# Ranking minibinder variants against a molybdopterin synthase subunit

The target is the molybdopterin synthase sulfur carrier subunit from Synergistota.

Target sequence: MIRVSFYGMVREIVGEKETQVEAEGSVADLLEALSGRYGMRFGEKVLKTPERDLDLILILNGRHIEHIGGLSAAVKEGDHLAVFPLVGGG

Starting binder sequence: SPEAEARIRSPEEAAEFARELLRERGLERLIDEVATFAAVVFRATRGSARKVVRAVEQLVRRQ

Predicted complex (target, then binder):
Amino acid sequence: MIRVSFYGMVREIVGEKETQVEAEGSVADLLEALSGRYGMRFGEKVLKTPERDLDLILILNGRHIEHIGGLSAAVKEGDHLAVFPLVGGG
Amino acid sequence: SPEAEARIRSPEEAAEFARELLRERGLERLIDEVATFAAVVFRATRGSARKVVRAVEQLVRRQ
């Protein structure tokens, strides 16, 4: 089981603070499992970014995934993924 | 808080700001991911301490 925590508007879109999913392979596989659980709402509003302020920040076990292989980063039993929206403006 | 903004001049200082705020609020269980988030925001905003402070404070307020 992999723990997934949601922050900001991602939490509002999925309707809970955290969940657990079975997934093996990569962060991409984990995001696909989340899409299956939360349906089009997750896929359209969370994953689908038109290169704007809706990009995600994904932190696996305290590390930003861009430093450990991006969406190809390996995931395993007991891992923790934190999902933050990237919010522009200011 | 202009004082907090003035102290944040690197991703590491953004992470330290987040750690200090989370400790003050008793949210120590979130420290690792929120500190990393703060550092990422600093880099992504090309060094904007104001945006870091706003993003972290808003996240803490919603806890």

All structures and binding effects here are computed by a model, not measured.

## Step 1

Problem: The starting binder is our template, the best design so far. Would tyrosine in place of its Lys51 make it better?

Solution: Probably not; predicted binding is weaker. Lys51, in binder helix 4, hydrogen-bonds to the backbone of target Gly89 and rests against Gly90. A rigid ring may fit poorly there, but the variant cannot be placed reliably on the target. The template stands.

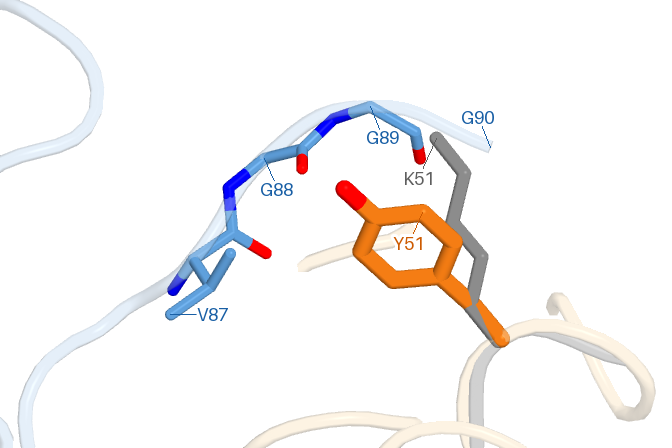
Tyrosine (orange) in place of Lys51 (gray), overlaid on the template's pose, with target Val87, Gly88, Gly89 and Gly90 (blue). Only one of the repeated predictions is pictured each time, with dashes for its possible hydrogen bonds; the description keeps to bonds found in a majority of the models.

## Step 2

Problem: Does methionine in place of Glu33, in binder helix 3, weaken binding?

Solution: Yes, it is predicted to. Glu33 hydrogen-bonds to target Tyr7 and lies against Tyr7, Ala82 and Phe84. Methionine has similar reach but no carboxylate, suggesting that the polar tip matters. No dependable binding arrangement emerges, and Glu33 stays.

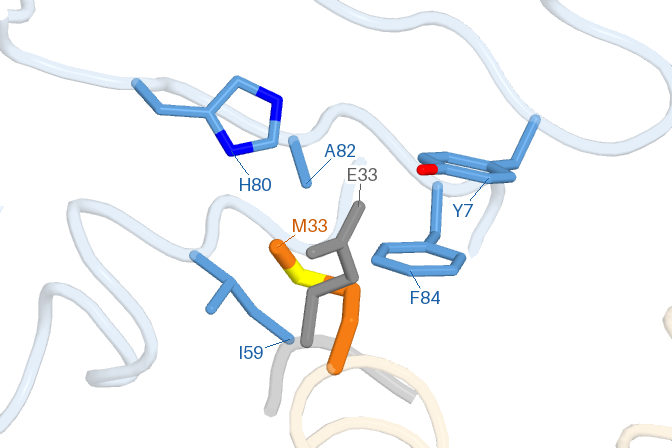
Methionine in place of Glu33, with target Tyr7, Ile59, His80, Ala82 and Phe84.

## Step 3

Problem: Is predicted affinity lower or higher with lysine in place of Ala44, in binder helix 3?

Solution: Higher. Alanine only grazes target Leu86, whereas lysine packs against it. The gain plausibly comes from lysine's long hydrocarbon stem, which can reach a nonpolar neighbour that a methyl group hardly meets. Lys44 joins the template.

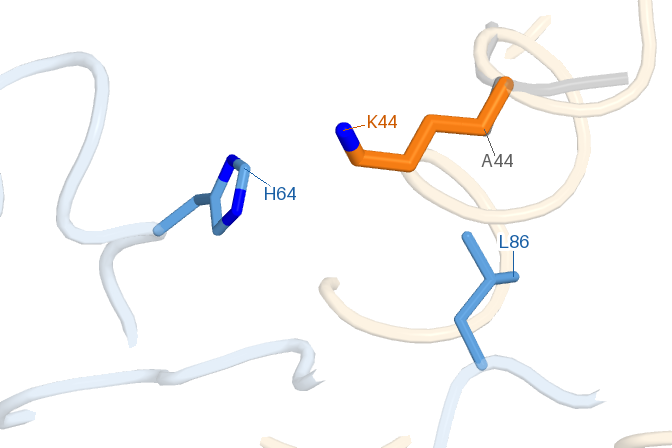
Lysine in place of Ala44, with target His64 and Leu86.

## Step 4

Problem: What would you expect from aspartate in place of Gln63, the binder's terminal residue?

Solution: Expect stronger binding, probably. Glutamine merely brushes target Tyr7, Arg11 and Lys17. Aspartate brings a negative side chain to this basic patch and forms a salt bridge with Arg11, the likely source of the gain. The mutation is kept.

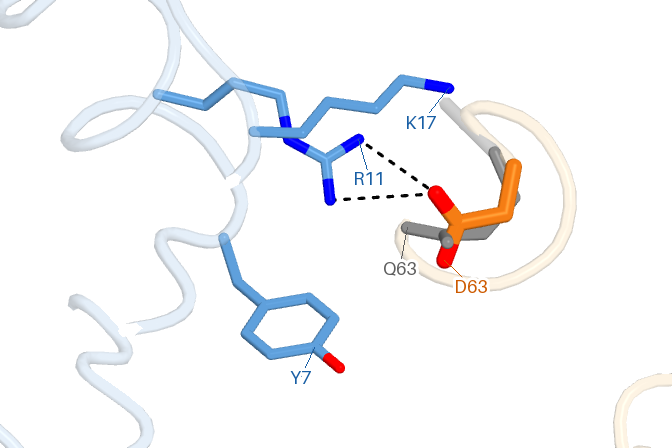
Aspartate in place of Gln63, with target Tyr7, Arg11 and Lys17.

## Step 5

Problem: What is the expected affinity change for a binder with lysine in place of Glu33, glutamate in place of Val40 and glycine in place of Arg62?

Solution: A large decrease. In the template, Glu33 bonds to target Tyr7, Val40 sits against target Ile57 and His64, and Arg62 pairs with target Glu12. The variant has no trustworthy placement. Reversing a charge, adding one to a nonpolar contact and loosening a helix with glycine could each hurt. None is kept.

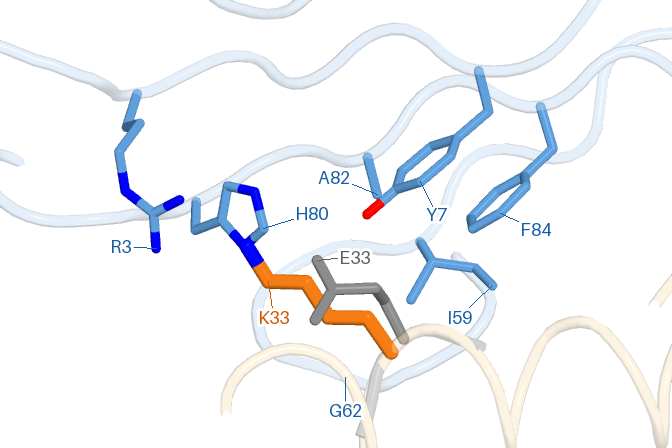
Lysine in place of Glu33, overlaid on the template's pose, with target Tyr7, His80, Ala82 and Phe84.

## Step 6

Problem: What happens to binding if we go with aspartate in place of Arg62, in binder helix 4?

Solution: It is predicted to improve. Arginine makes a salt bridge with target Glu12 but also sits near the positive target Arg11. Aspartate gives up the bridge and only skims target Arg11 and Lys17. Relieving the repulsion apparently outweighs the lost pairing. Asp62 enters the template.

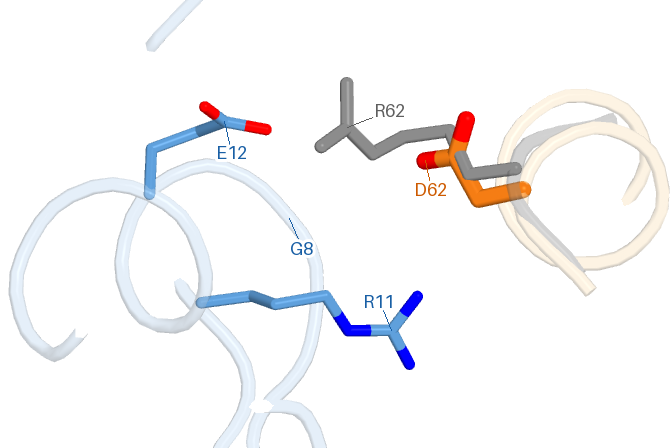
Aspartate in place of Arg62, with target Gly8, Arg11 and Glu12.

## Step 7

Problem: Would histidine in place of Asp62 make the binder better?

Solution: Probably not; the prediction is far worse. Histidine makes a backbone hydrogen bond with target Arg11, but removes a negative charge that presumably suits this patch. Elsewhere, binder Glu33, Thr36 and Val41 lose their packing against target Ala82, Gly62 and Val87, respectively. Asp62 remains.

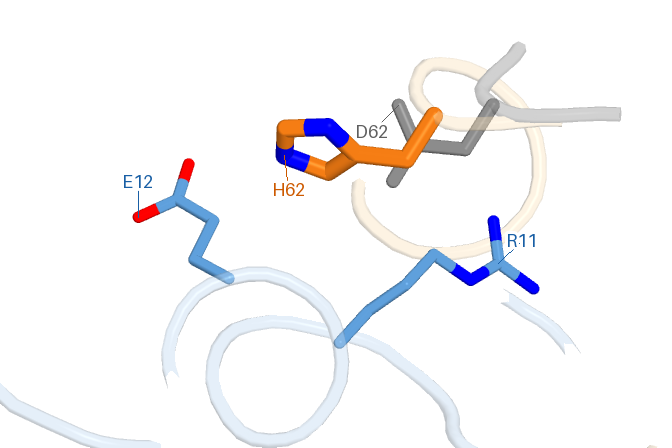
Histidine in place of Asp62, with target Arg11 and Glu12.

## Step 8

Problem: Does asparagine in place of the binder's Glu33 weaken binding?

Solution: Yes, greatly, in the prediction. Asparagine hydrogen-bonds to target His80 and the Gly62 backbone and nestles against Ile59 and Ala82, but gives up glutamate's contacts with target Tyr7 and Phe84. The new bonds of this shorter, neutral side chain seem a poor substitute. The template is unchanged.

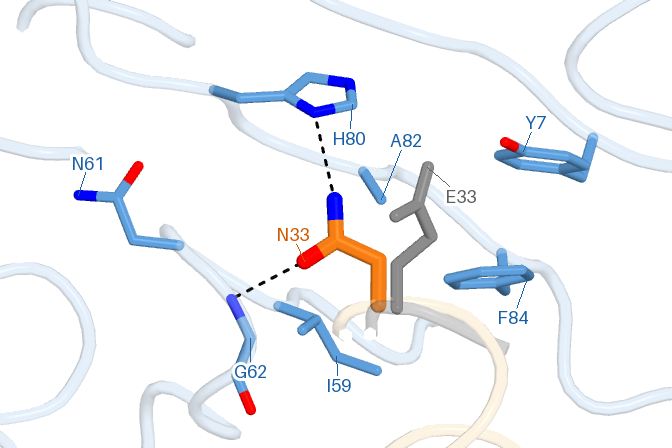
Asparagine in place of Glu33, with target Tyr7, Ile59, Gly62, His80, Ala82 and Phe84.

## Step 9

Problem: Is the binder's predicted affinity lower or higher with lysine in place of Leu30, tryptophan in place of Phe37 and phenylalanine in place of Lys44?

Solution: Lower. All three lie in helix 3. Leu30 hardly meets target Tyr7, while lysine there brings a like charge near target Arg11. Tryptophan keeps target Ile57 and Phe84, trading Val87 for a hydrogen bond to the Pro85 backbone. Phe44 keeps target Leu86 but not Ile57, which Lys44 also reaches in this template. Repulsion or lost packing could be responsible, and all three mutations are dropped.

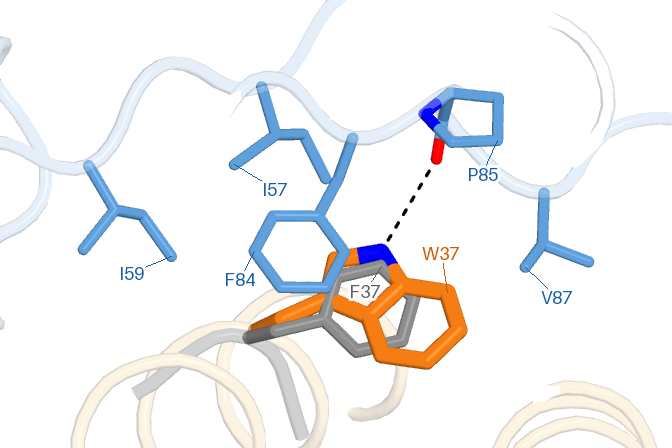
Tryptophan in place of Phe37, with target Ile57, Phe84, Pro85 and Val87.

## Step 10

Problem: What would you expect from a binder with isoleucine in place of Leu30, glutamine in place of Phe37 and leucine in place of Val40?

Solution: Expect much weaker binding. Leu30 is peripheral, but Phe37 and Val40 both cover target Ile57. Polar glutamine may suit that greasy surface badly, and leucine may crowd it. With no reliable model of the complex, the cause stays open. The template stands.

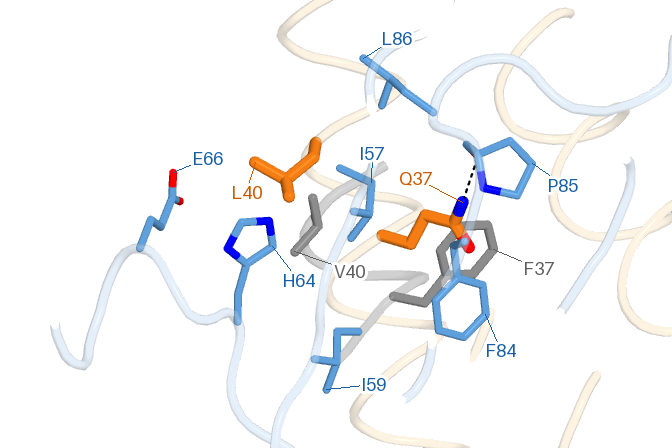
Glutamine in place of Phe37 and leucine in place of Val40, with target Ile57, His64 and Phe84.

## Step 11

Problem: What is the expected affinity change for a binder with tyrosine in place of Phe37, alanine in place of Lys51 and glutamine in place of Asp63?

Solution: None to speak of. Tyrosine preserves the ring's contacts with target Ile57 and Phe84, though not Val87. Binder Lys51 has no stable partner in this template, and alanine finds none. Glutamine forfeits the salt bridge to target Arg11. These effects may be small or may cancel; the mutations are not kept.

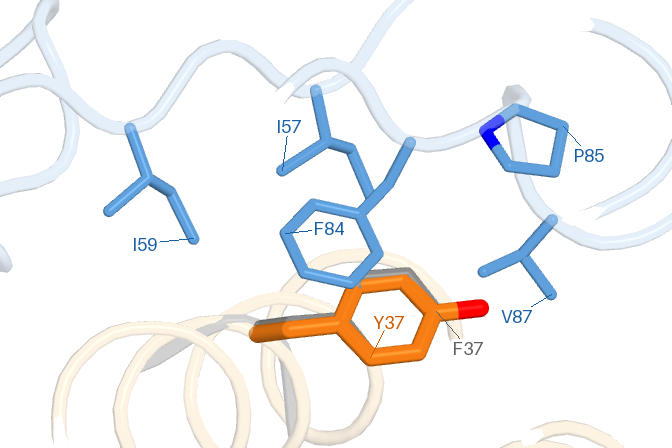
Tyrosine in place of Phe37, with target Ile57, Phe84 and Val87.

## Step 12

Problem: What happens to binding with tyrosine in place of Val41, in binder helix 3?

Solution: Predicted binding gets much weaker. Valine makes a compact nonpolar contact with target Val87. A large ring probably lacks room there, although the variant's position is too uncertain to confirm a clash. Val41 stays.

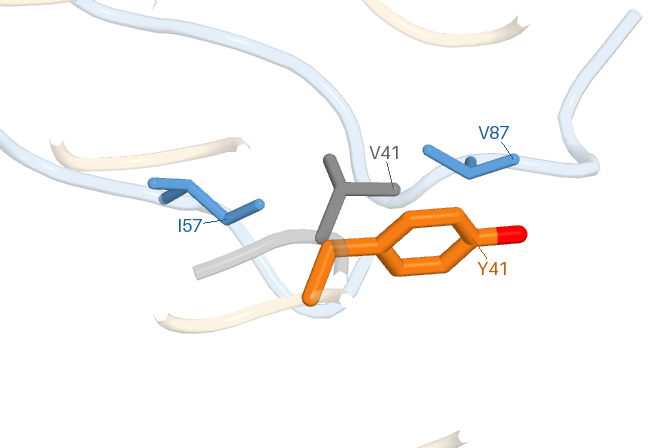
Tyrosine in place of Val41, overlaid on the template's pose, with target Ile57 and Val87.

## Step 13

Problem: Would tyrosine in place of Leu21, glutamate in place of Asp32 and tyrosine in place of Phe37 make the binder better?

Solution: Probably not; modelled binding is weaker. Before and after, binder position 21, in helix 2, has no lasting target contact, and position 32, in helix 3, just grazes target Gly62. Tyr37 behaves as in step 11. The contacts do not explain the decline, and the template is retained.

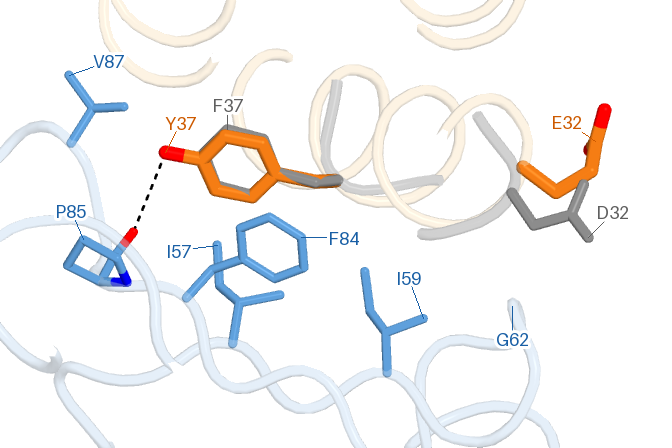
Tyrosine in place of Phe37 and glutamate in place of Asp32, with target Ile57, Gly62 and Phe84.

## Step 14

Problem: Does leucine in place of the binder's Asp62 weaken binding?

Solution: Yes, the computed loss is large. Aspartate lightly touches target Arg11 and Lys17, and leucine is similarly loose against Gly8 and Arg11. As with histidine, the likely cost is lost electrostatic attraction, which needs no tight contact. Asp62 is kept.

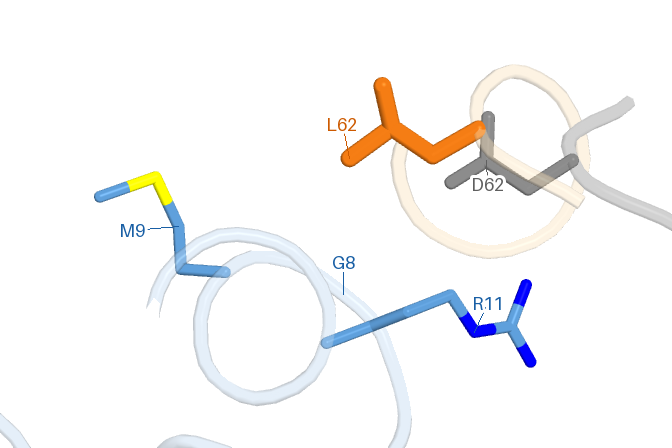
Leucine in place of Asp62, with target Gly8, Met9 and Arg11.

## Step 15

Problem: Is predicted affinity lower or higher with tryptophan in place of Leu59, in binder helix 4?

Solution: Far lower. Both side chains lean on target Tyr7 and Phe84. With tryptophan present, however, binder Glu33 loses its packing against target Tyr7, Ala82 and Phe84 while gaining a hydrogen bond to His80. The bulky ring seems to displace its neighbour. Leu59 stays.

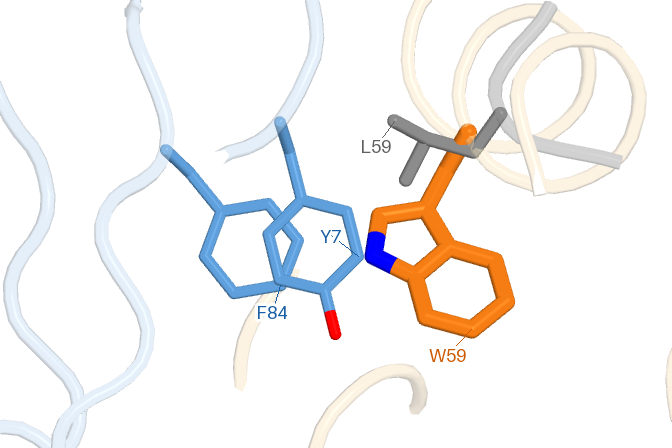
Tryptophan in place of Leu59, with target Tyr7 and Phe84.

## Step 16

Problem: What would you expect from isoleucine in place of the binder's Lys51?

Solution: Expect roughly unchanged binding. Lysine has no persistent contact here, while isoleucine brushes target Val87, and binder Ala55 now settles against that residue too. This extra nonpolar contact appears to add little, so the template keeps Lys51.

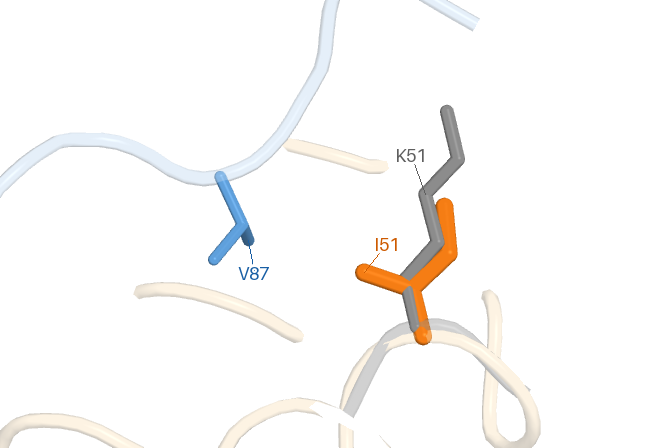
Isoleucine in place of Lys51, with target Val87.

## Step 17

Problem: What is the expected affinity change for a binder with tyrosine in place of Glu33, proline in place of Leu59 and glutamate in place of Asp62?

Solution: A large decrease. Tyr33 leaves target Tyr7 and Phe84, lying instead against Ile59, Asn61, Gly62, His80 and Ala82 and hydrogen-bonding to His80. Pro59 retains leucine's partners but may distort helix 4. Binder Glu62 and Lys44 gain salt bridges to target Arg11 and Asp55, respectively, while binder Val34 and Thr36 lose some packing. No mutation can be singled out, and none is kept.

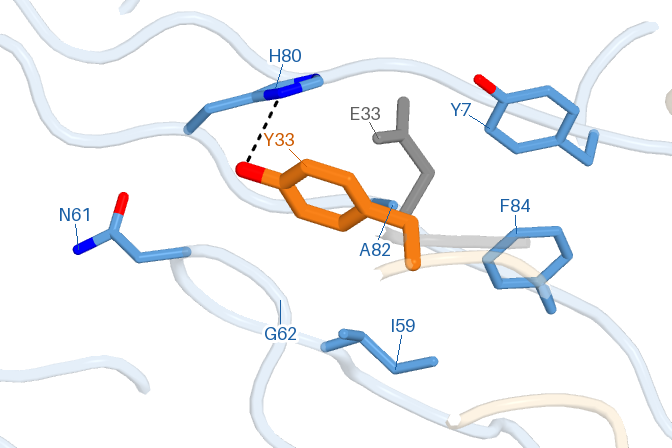
Tyrosine in place of Glu33, with target Tyr7, Ile59, Asn61, Gly62, His80, Ala82 and Phe84.

## Step 18

Problem: What happens if the binder takes proline in place of Asp32, tyrosine in place of Phe37 and glutamine in place of Asp63?

Solution: Predicted binding improves. Proline, like aspartate, only skims target Gly62. Tyr37 holds target Ile57 and Phe84, and Gln63 gives up the bridge to target Arg11. Binder Glu33 shifts its packing from target Tyr7 to His80, and binder Val41 loses target Val87.

These contacts do not explain the gain. Comparison with step 11 hints at proline, which might stabilize the early part of helix 3, but that variant also differs at position 51. All three mutations are kept.

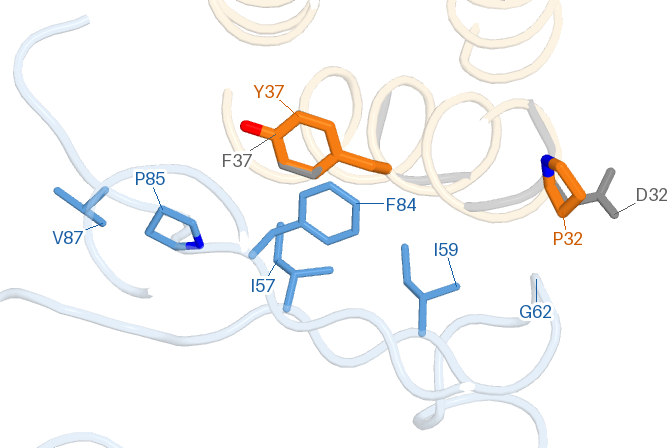
Tyrosine in place of Phe37 and proline in place of Asp32, with target Ile57, Gly62 and Phe84.

## The best design and what the target wants

The step 18 variant is best overall, with a confidently modelled interface and far better predicted binding than the start. It differs from the start by Pro32, Tyr37, Lys44 and Asp62.

Final sequence: SPEAEARIRSPEEAAEFARELLRERGLERLIPEVATYAAVVFRKTRGSARKVVRAVEQLVRDQ

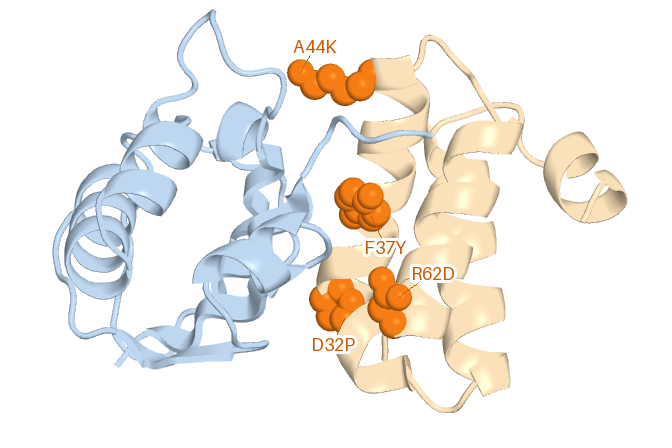
The final complex, with the target pale blue, the binder pale orange and side chains that differ from the start as orange spheres.

The predictions favor an interface carried by binder helix 3. Glu33 hydrogen-bonds to target Tyr7, and every variant replacing it fares worse. Binder Thr36 bonds to the target's Gly62 backbone. Around these, the favored binder offers nonpolar surface: Val34 against target Phe84, phenylalanine or tyrosine at 37 against Ile57 and Phe84, Val40 against Ile57 and His64, and the long Lys44 against Leu86.

From helix 4, the predictions favor a medium-sized Leu59 against target Tyr7 and Phe84, and a negative Asp62 near target Arg11. Aspartate at binder position 63 helps while Arg62 is present, but the best design does without it. The predictions argue against positive charge near target Arg11 and bulky rings at binder positions 41, 51 and 59.